Substitutions in a nanobody designed against SdhE

A leucine in a loop near the C-terminus was the most distinctive residue of the site on the target, the FAD assembly factor SdhE from Caulobacter mirabilis. It lay between an arginine and a glycine, and neighboring helices supplied aromatic, aliphatic and charged side chains. All structures here were computed, and the effect of each substitution was judged from a predicted interface, with nothing measured.

Target sequence: MDDVRLKKIRLRAWRRGFREADLLLGPFADFYCPKFTTGQLDLLEALMDEADQDIYEWFLGRTPTPPQFDNEIMALLKAFDPSTGAPRLGA

Starting nanobody sequence: EVQLVESGGGLVQTGDSLRLSCAASGSISWFAESAWFRQAPGKQRELVARVFSENITDYADFAKVRFTISRDTAKQTVYLQMSSLRPEDTAVYYCAVVRDRTSYWGQGTQVTVSS

Numbering runs sequentially along each chain, without an antibody scheme. In the starting model, the nanobody's CDR1 lay against target Asn71, Glu72, Ala75 and Leu76, CDR2 met target Phe31, Tyr32 and Gln40, and CDR3 reached from target Phe59 to Leu89. This design was the first lead, and each mutant was built on and compared with the current lead. All substitutions were in the nanobody.

D58E with S103D was computed to be unfavorable. In CDR3, Ser103 had grazed target Leu89, whereas the aspartate packed against it and formed a salt bridge with Arg88. Position 58 in CDR2 gained only a faint touch on target Lys35. Meanwhile, nanobody Arg101 lost its hydrogen bonds to the target backbone at Phe59 and Leu60, which may have outweighed the new ion pair.

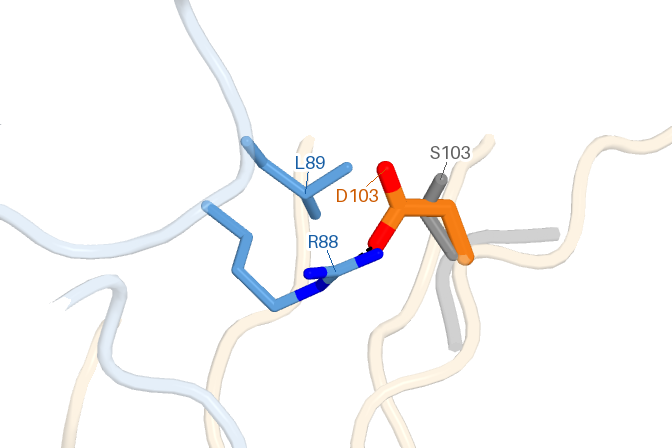
S103D beside target Arg88 and Leu89, with the old side chain gray, the new one orange and target residues blue. The close-ups each come from a single predicted structure, whose polar contacts are dashed; the text counts only contacts that most of the models share.

With S34M and F52L, the modelled interface deteriorated. Position 34 in CDR1 made no steady contact before or after. In CDR2, Phe52 had packed against target Phe31, Tyr32 and Pro87, but the leucine kept only Pro87. The pose shifted, and nanobody Ala32 left target Ala75 and Leu76.

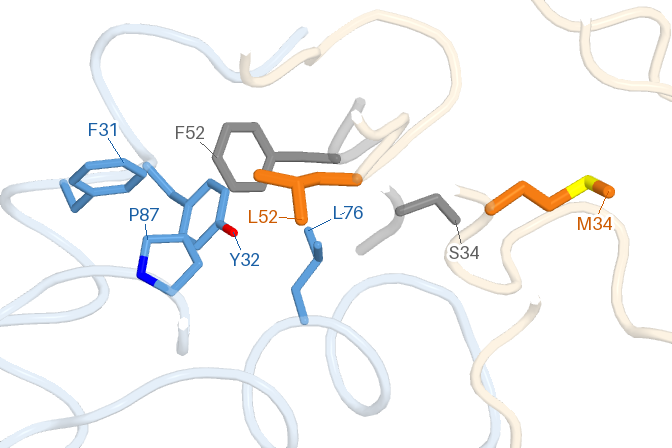
F52L and S34M with target Phe31, Tyr32, Leu76 and Pro87.

I56T and R101V were predicted to destabilize the complex severely. Ile56 in CDR2 had rested on target Lys35 and Phe36, and the smaller, polar threonine lost both. Valine at 101 in CDR3 kept a backbone hydrogen bond to target Arg88 but could not replace the arginine's bonds to the Phe59 and Leu60 backbone. Nanobody Ser53 also lost its hydrogen bond to target Gln40.

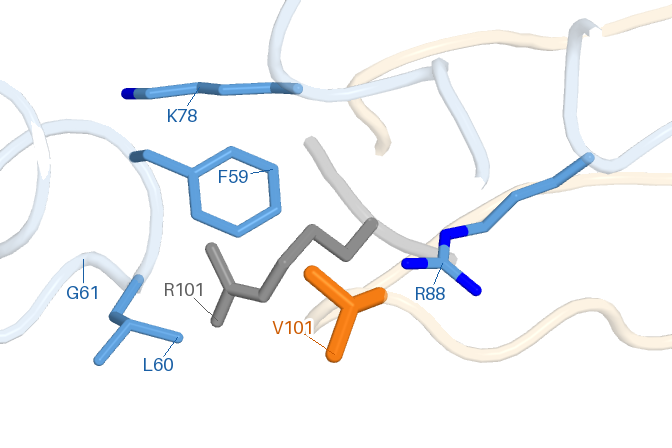
R101V near target Phe59, Leu60, Lys78 and Arg88.

The pairing of A32F and V98A proved unfavorable in the calculation. Ala32 in CDR1 had fitted against target Ala75 and Leu76, while phenylalanine found no steady contact, perhaps for lack of room. In CDR3, trimming Val98 to alanine preserved packing on target Ala79 and Leu89 but gave up Arg88.

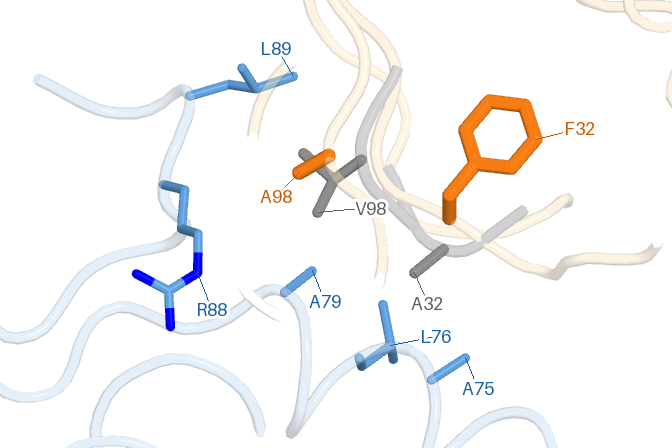
V98A and A32F with target Ala75, Leu76, Ala79, Arg88 and Leu89.

W30K together with F52L improved the modelled interface. Trp30 in CDR1 had covered target Asn71, Glu72 and Ala75, and the lysine made no steady contact. This time Leu52 held all three target partners, Phe31, Tyr32 and Pro87. Nanobody Glu33, Phe37 and Ile56 gained packing on target Pro87, Leu89 and Tyr32, respectively, suggesting a closer seating. Since F52L had fared differently alongside S34M, its effect could not be separated from its partner's. This mutant became the current lead.

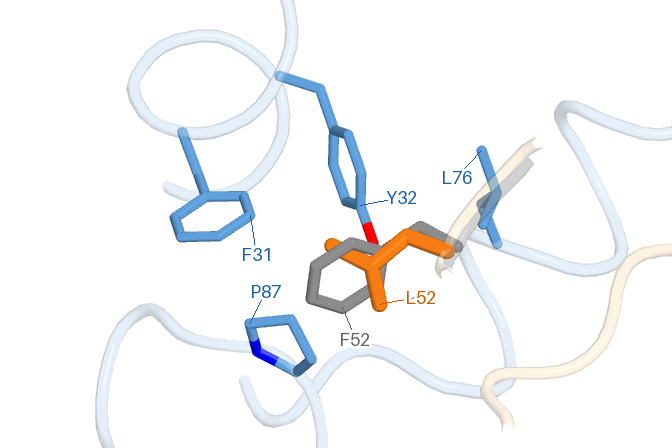
F52L among target Phe31, Tyr32, Leu76 and Pro87.

L52R and N55G, both in CDR2, were computed to be strongly unfavorable. No reliable pose emerged, so only the earlier contacts offered clues. Arginine brought a charge to the hydrophobic patch at target Phe31, Tyr32 and Pro87, and glycine removed the amide that had hydrogen-bonded to target Gln40 and the Lys35 backbone.

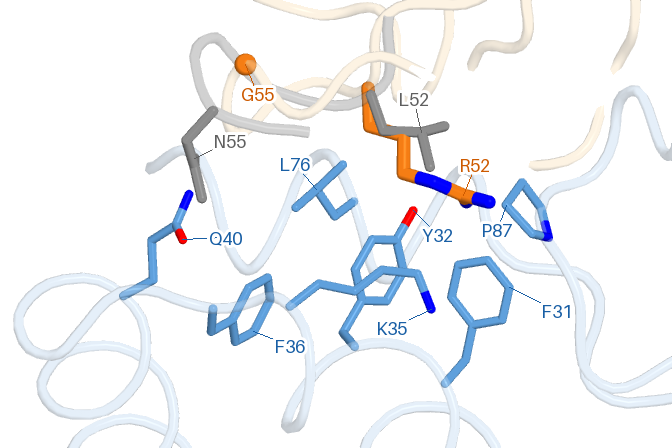
L52R and N55G laid onto the earlier pose, near target Phe31, Tyr32, Lys35, Gln40 and Pro87.

The modelled interface deteriorated sharply with A35D and R50I, and the nanobody could not be placed with confidence. Ala35 in CDR1 had just reached target Leu89, a poor neighbor for a carboxylate. Arg50 in CDR2 had packed on target Pro87 and hydrogen-bonded to the Gly90 backbone, a bond isoleucine's side chain could not make.

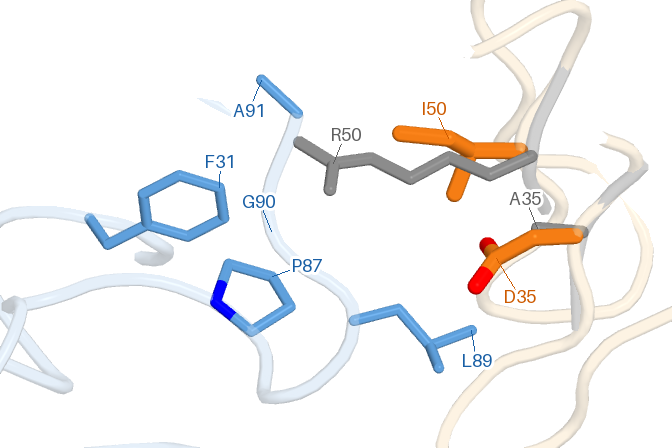
R50I and A35D superimposed on the earlier pose, with target Pro87, Leu89 and Gly90.

Combining E54S with A96R was predicted to destabilize the complex greatly, leaving its geometry uncertain. Glu54 in CDR2 had only brushed target Glu72, but Ala96 in CDR3 had packed directly on target Leu89. A long, charged arginine plausibly crowded that spot, although the serine's share was unknown.

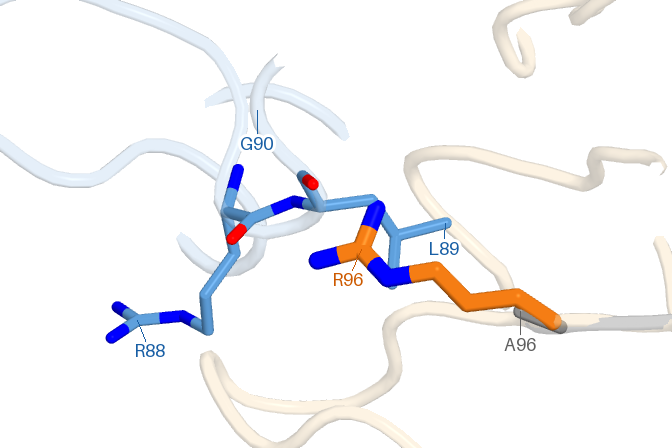
A96R placed on the earlier pose beside target Arg88, Leu89 and Gly90.

I56E with S103M was also highly unfavorable in the model and yielded no dependable pose. Glutamate replaced a hydrophobic side chain that had packed on target Tyr32, Lys35 and Phe36, where a charge might have been costly to bury. Methionine added bulk where serine had scarcely met target Leu89.

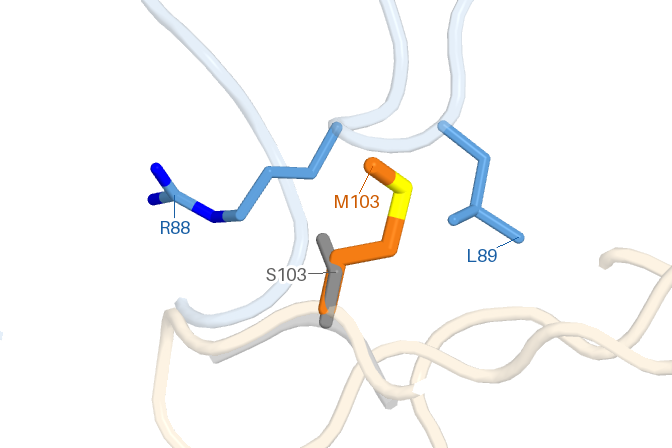
S103M overlaid on the earlier pose with target Arg88 and Leu89.

For V98I and R101E, the modelled interface deteriorated. Isoleucine kept the valine's target partners, Ala79, Arg88 and Leu89. Glutamate retained packing on target Lys78 and the backbone bond to Arg88, but lost Phe59 and Leu60, probably because a carboxylate cannot donate hydrogen bonds to backbone carbonyls. The bond from nanobody Ser53 to target Gln40 disappeared too.

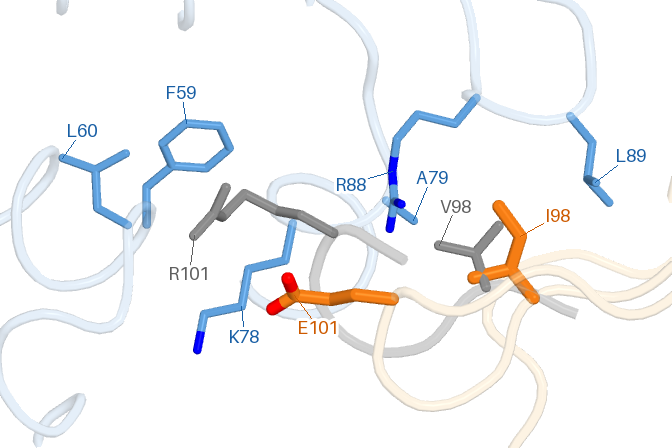
R101E and V98I with target Phe59, Leu60, Lys78, Ala79, Arg88 and Leu89.

Two CDR1 substitutions, F31Y and A35F, were predicted to destabilize the complex heavily, and no trustworthy pose remained. Nanobody Phe31 had made no steady contact, so the contacts said little about tyrosine there. At 35, an aromatic ring may have been too large for the space beside target Leu89.

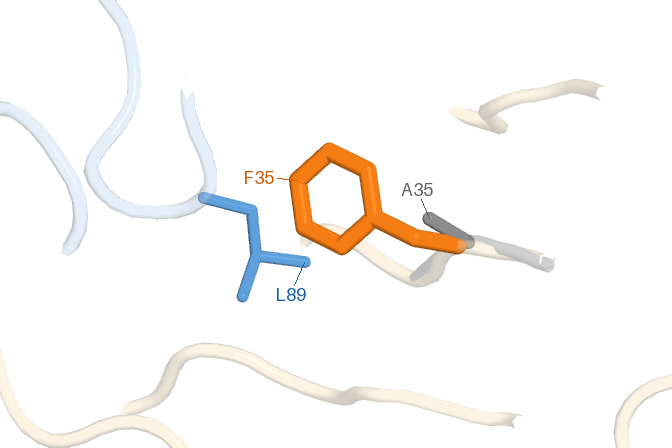
A35F set onto the earlier pose next to target Leu89.

F31P with L52V was computed to be unfavorable. Neither residue at nanobody position 31 engaged the target steadily, though proline could have altered the CDR1 backbone. Valine at 52 kept target Tyr32 and Pro87 but lost target Phe31, consistent with its shorter reach.

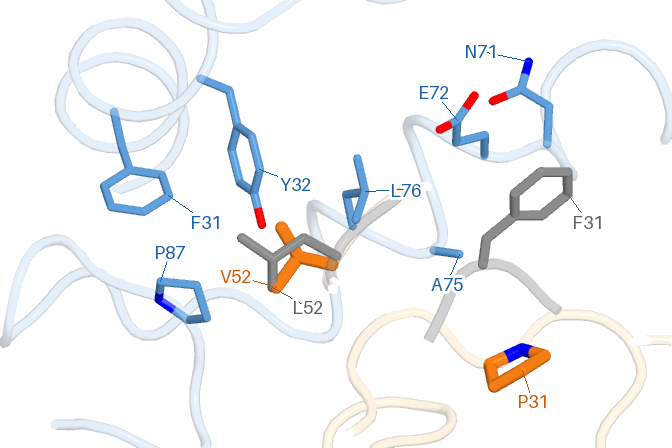
L52V and F31P with target Phe31, Tyr32, Asn71, Glu72 and Pro87.

R50E and S103N left the modelled interface essentially unchanged, and the current lead was retained. Glutamate gave up the arginine's packing on target Pro87 and its bond to Gly90, while asparagine hydrogen-bonded to target Arg88 and packed on Leu89. Gain and loss may have cancelled. Arg50 was evidently replaceable here, which pointed suspicion at aspartate or isoleucine in the earlier A35D and R50I mutant.

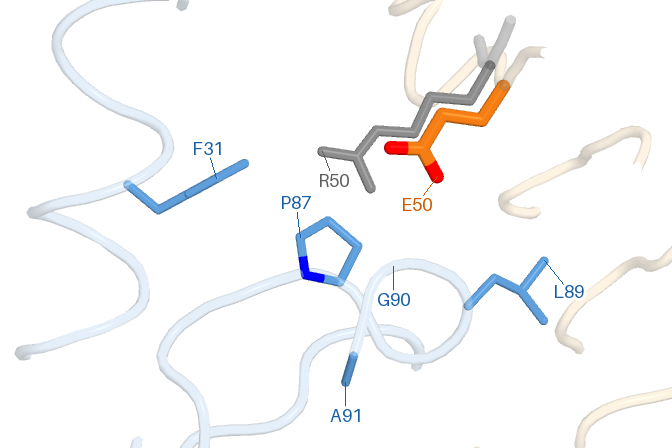
R50E near target Pro87, Leu89 and Gly90.

The prediction for E33F with A96G was a less stable complex. Glu33 in CDR1 had packed on target Pro87 and Leu89 and hydrogen-bonded to the Arg88 and Leu89 backbone. Phenylalanine traded this for packing on target Ala79, Pro87 and Arg88. Glycine at 96 made no steady contact, so both positions let go of Leu89.

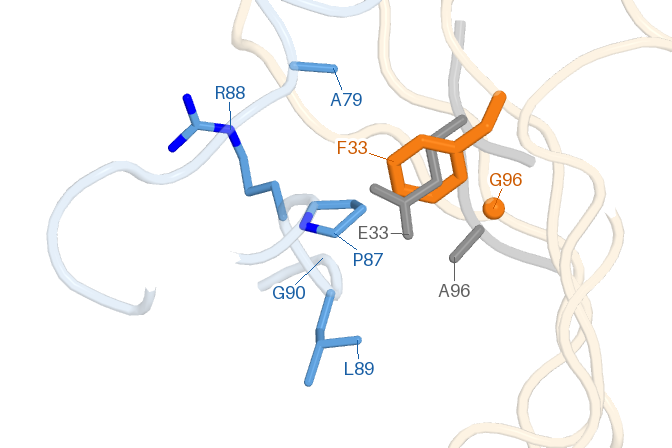
E33F and A96G with target Ala79, Pro87, Arg88, Leu89 and Gly90.

A35R and V98L made the modelled interface deteriorate drastically, with no credible pose. Both original side chains had bordered target Leu89, and Val98 had also met Ala79 and Arg88. Arginine became another larger residue to fare poorly at 35, suggesting limited room, though leucine's different branching could have contributed.

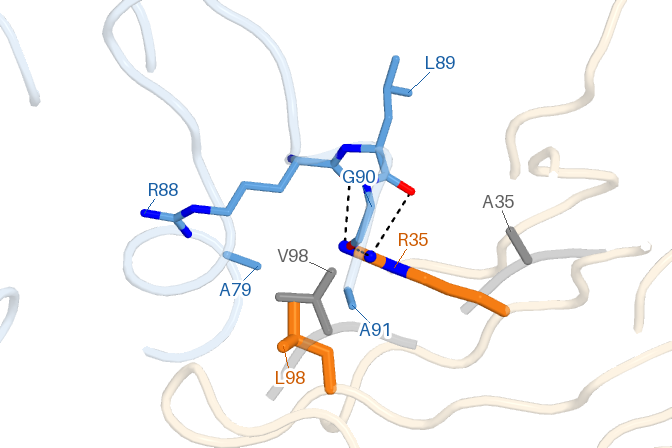
V98L and A35R mapped onto the earlier pose, with target Ala79, Arg88 and Leu89.

E33P and D100G were predicted to stabilize the complex. Proline gave up the glutamate's contacts with the target loop and packed on Ala79, while glycine in CDR3 lost the aspartate's salt bridge to target Lys78. Nanobody Ala96 and Trp105 left target Leu89, but Ala35 now packed on it, Arg50 hydrogen-bonded to its backbone, and framework Phe37 reached target Gly90. Shedding two carboxylates, or changing the backbone's preferred shape, may have let the target loop settle better. This mutant became the current lead.

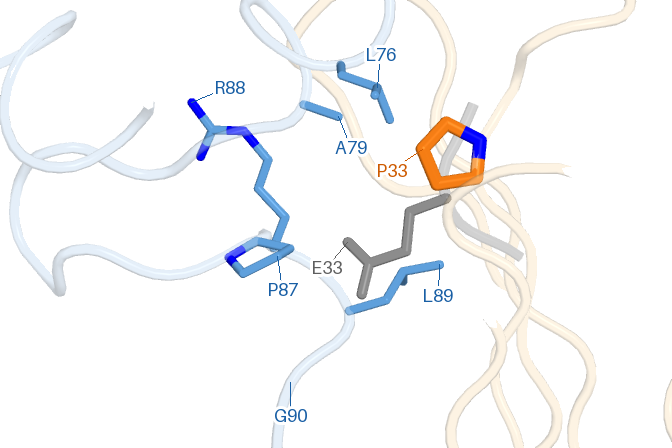
E33P with target Ala79, Pro87, Arg88 and Leu89.

I56D with G100A was computed to be very unfavorable, and the pose became unreliable. Aspartate was, like threonine and glutamate, a polar replacement for the isoleucine that had covered target Tyr32, Lys35 and Phe36. Gly100 had only skimmed target Lys78 and Ala79, so its contacts did not reveal what alanine cost.

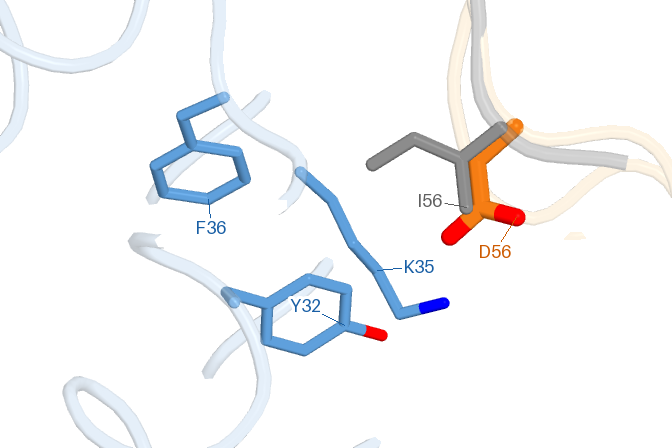
I56D beside target Tyr32, Lys35 and Phe36.

L52I and V98W brought a steep deterioration of the modelled interface. Isoleucine held only target Tyr32, losing Phe31 and Pro87. Tryptophan hydrogen-bonded to the target Arg88 backbone and kept Leu89 but lost Ala79. Nanobody Ala35 came off target Leu89 and Ser53 lost target Gln40, as though the new shapes had unseated their neighbors.

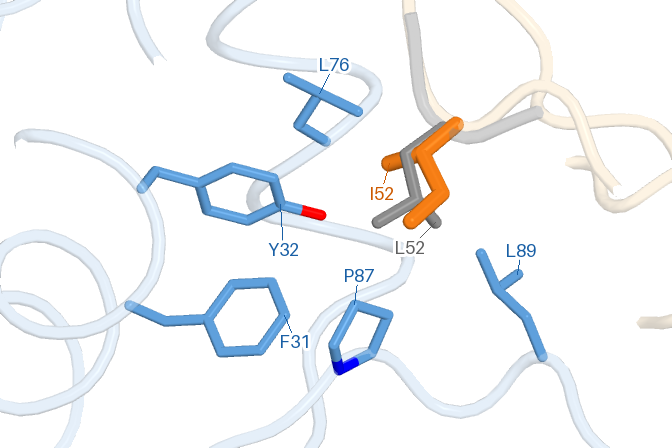
L52I with target Phe31, Tyr32, Leu76, Pro87 and Leu89.

The best design overall carried W30K, E33P, F52L and D100G. Its modelled interface was confidently predicted and greatly improved over the start.

Final nanobody sequence: EVQLVESGGGLVQTGDSLRLSCAASGSISKFAPSAWFRQAPGKQRELVARVLSENITDYADFAKVRFTISRDTAKQTVYLQMSSLRPEDTAVYYCAVVRGRTSYWGQGTQVTVSS

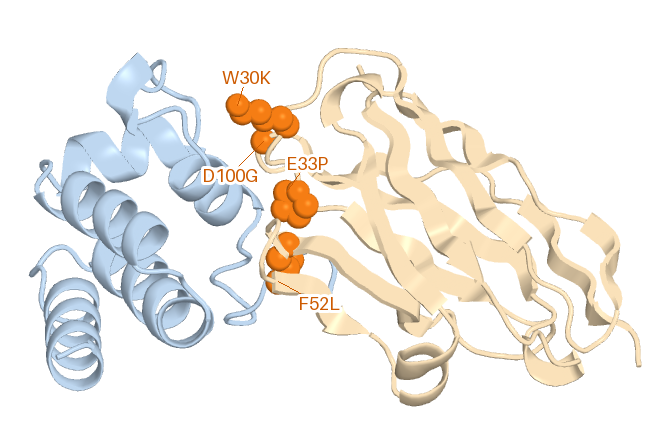
The final complex, with the target pale blue, the nanobody pale orange and side chains that differ from the start as orange spheres.

Substitutions always came in pairs, so single-position preferences remained inferences. The predictions favored a snug hydrophobic surround for target Leu89, built from nanobody Ala35, Phe37 and Val98, with proline at 33 against target Ala79 and glycine at 100. They favored leucine at 52 for target Phe31, Tyr32 and Pro87, and isoleucine at 56 for target Tyr32, Lys35 and Phe36. The preferred polar anchors were nanobody Ser53 and Asn55 at target Gln40, with Arg101 lying along target Phe59, Leu60 and Lys78 despite the like charge of nearby Arg88.

The predictions disfavored mutants with bulk or charge at nanobody positions 35 and 96, polar residues at 56, charge or beta-branching at 52, and any tested replacement of Val98 or Arg101. Salt bridges were a poor guide, and the designs that kept close packing around the target's leucine and aromatic patch generally fared best in the models.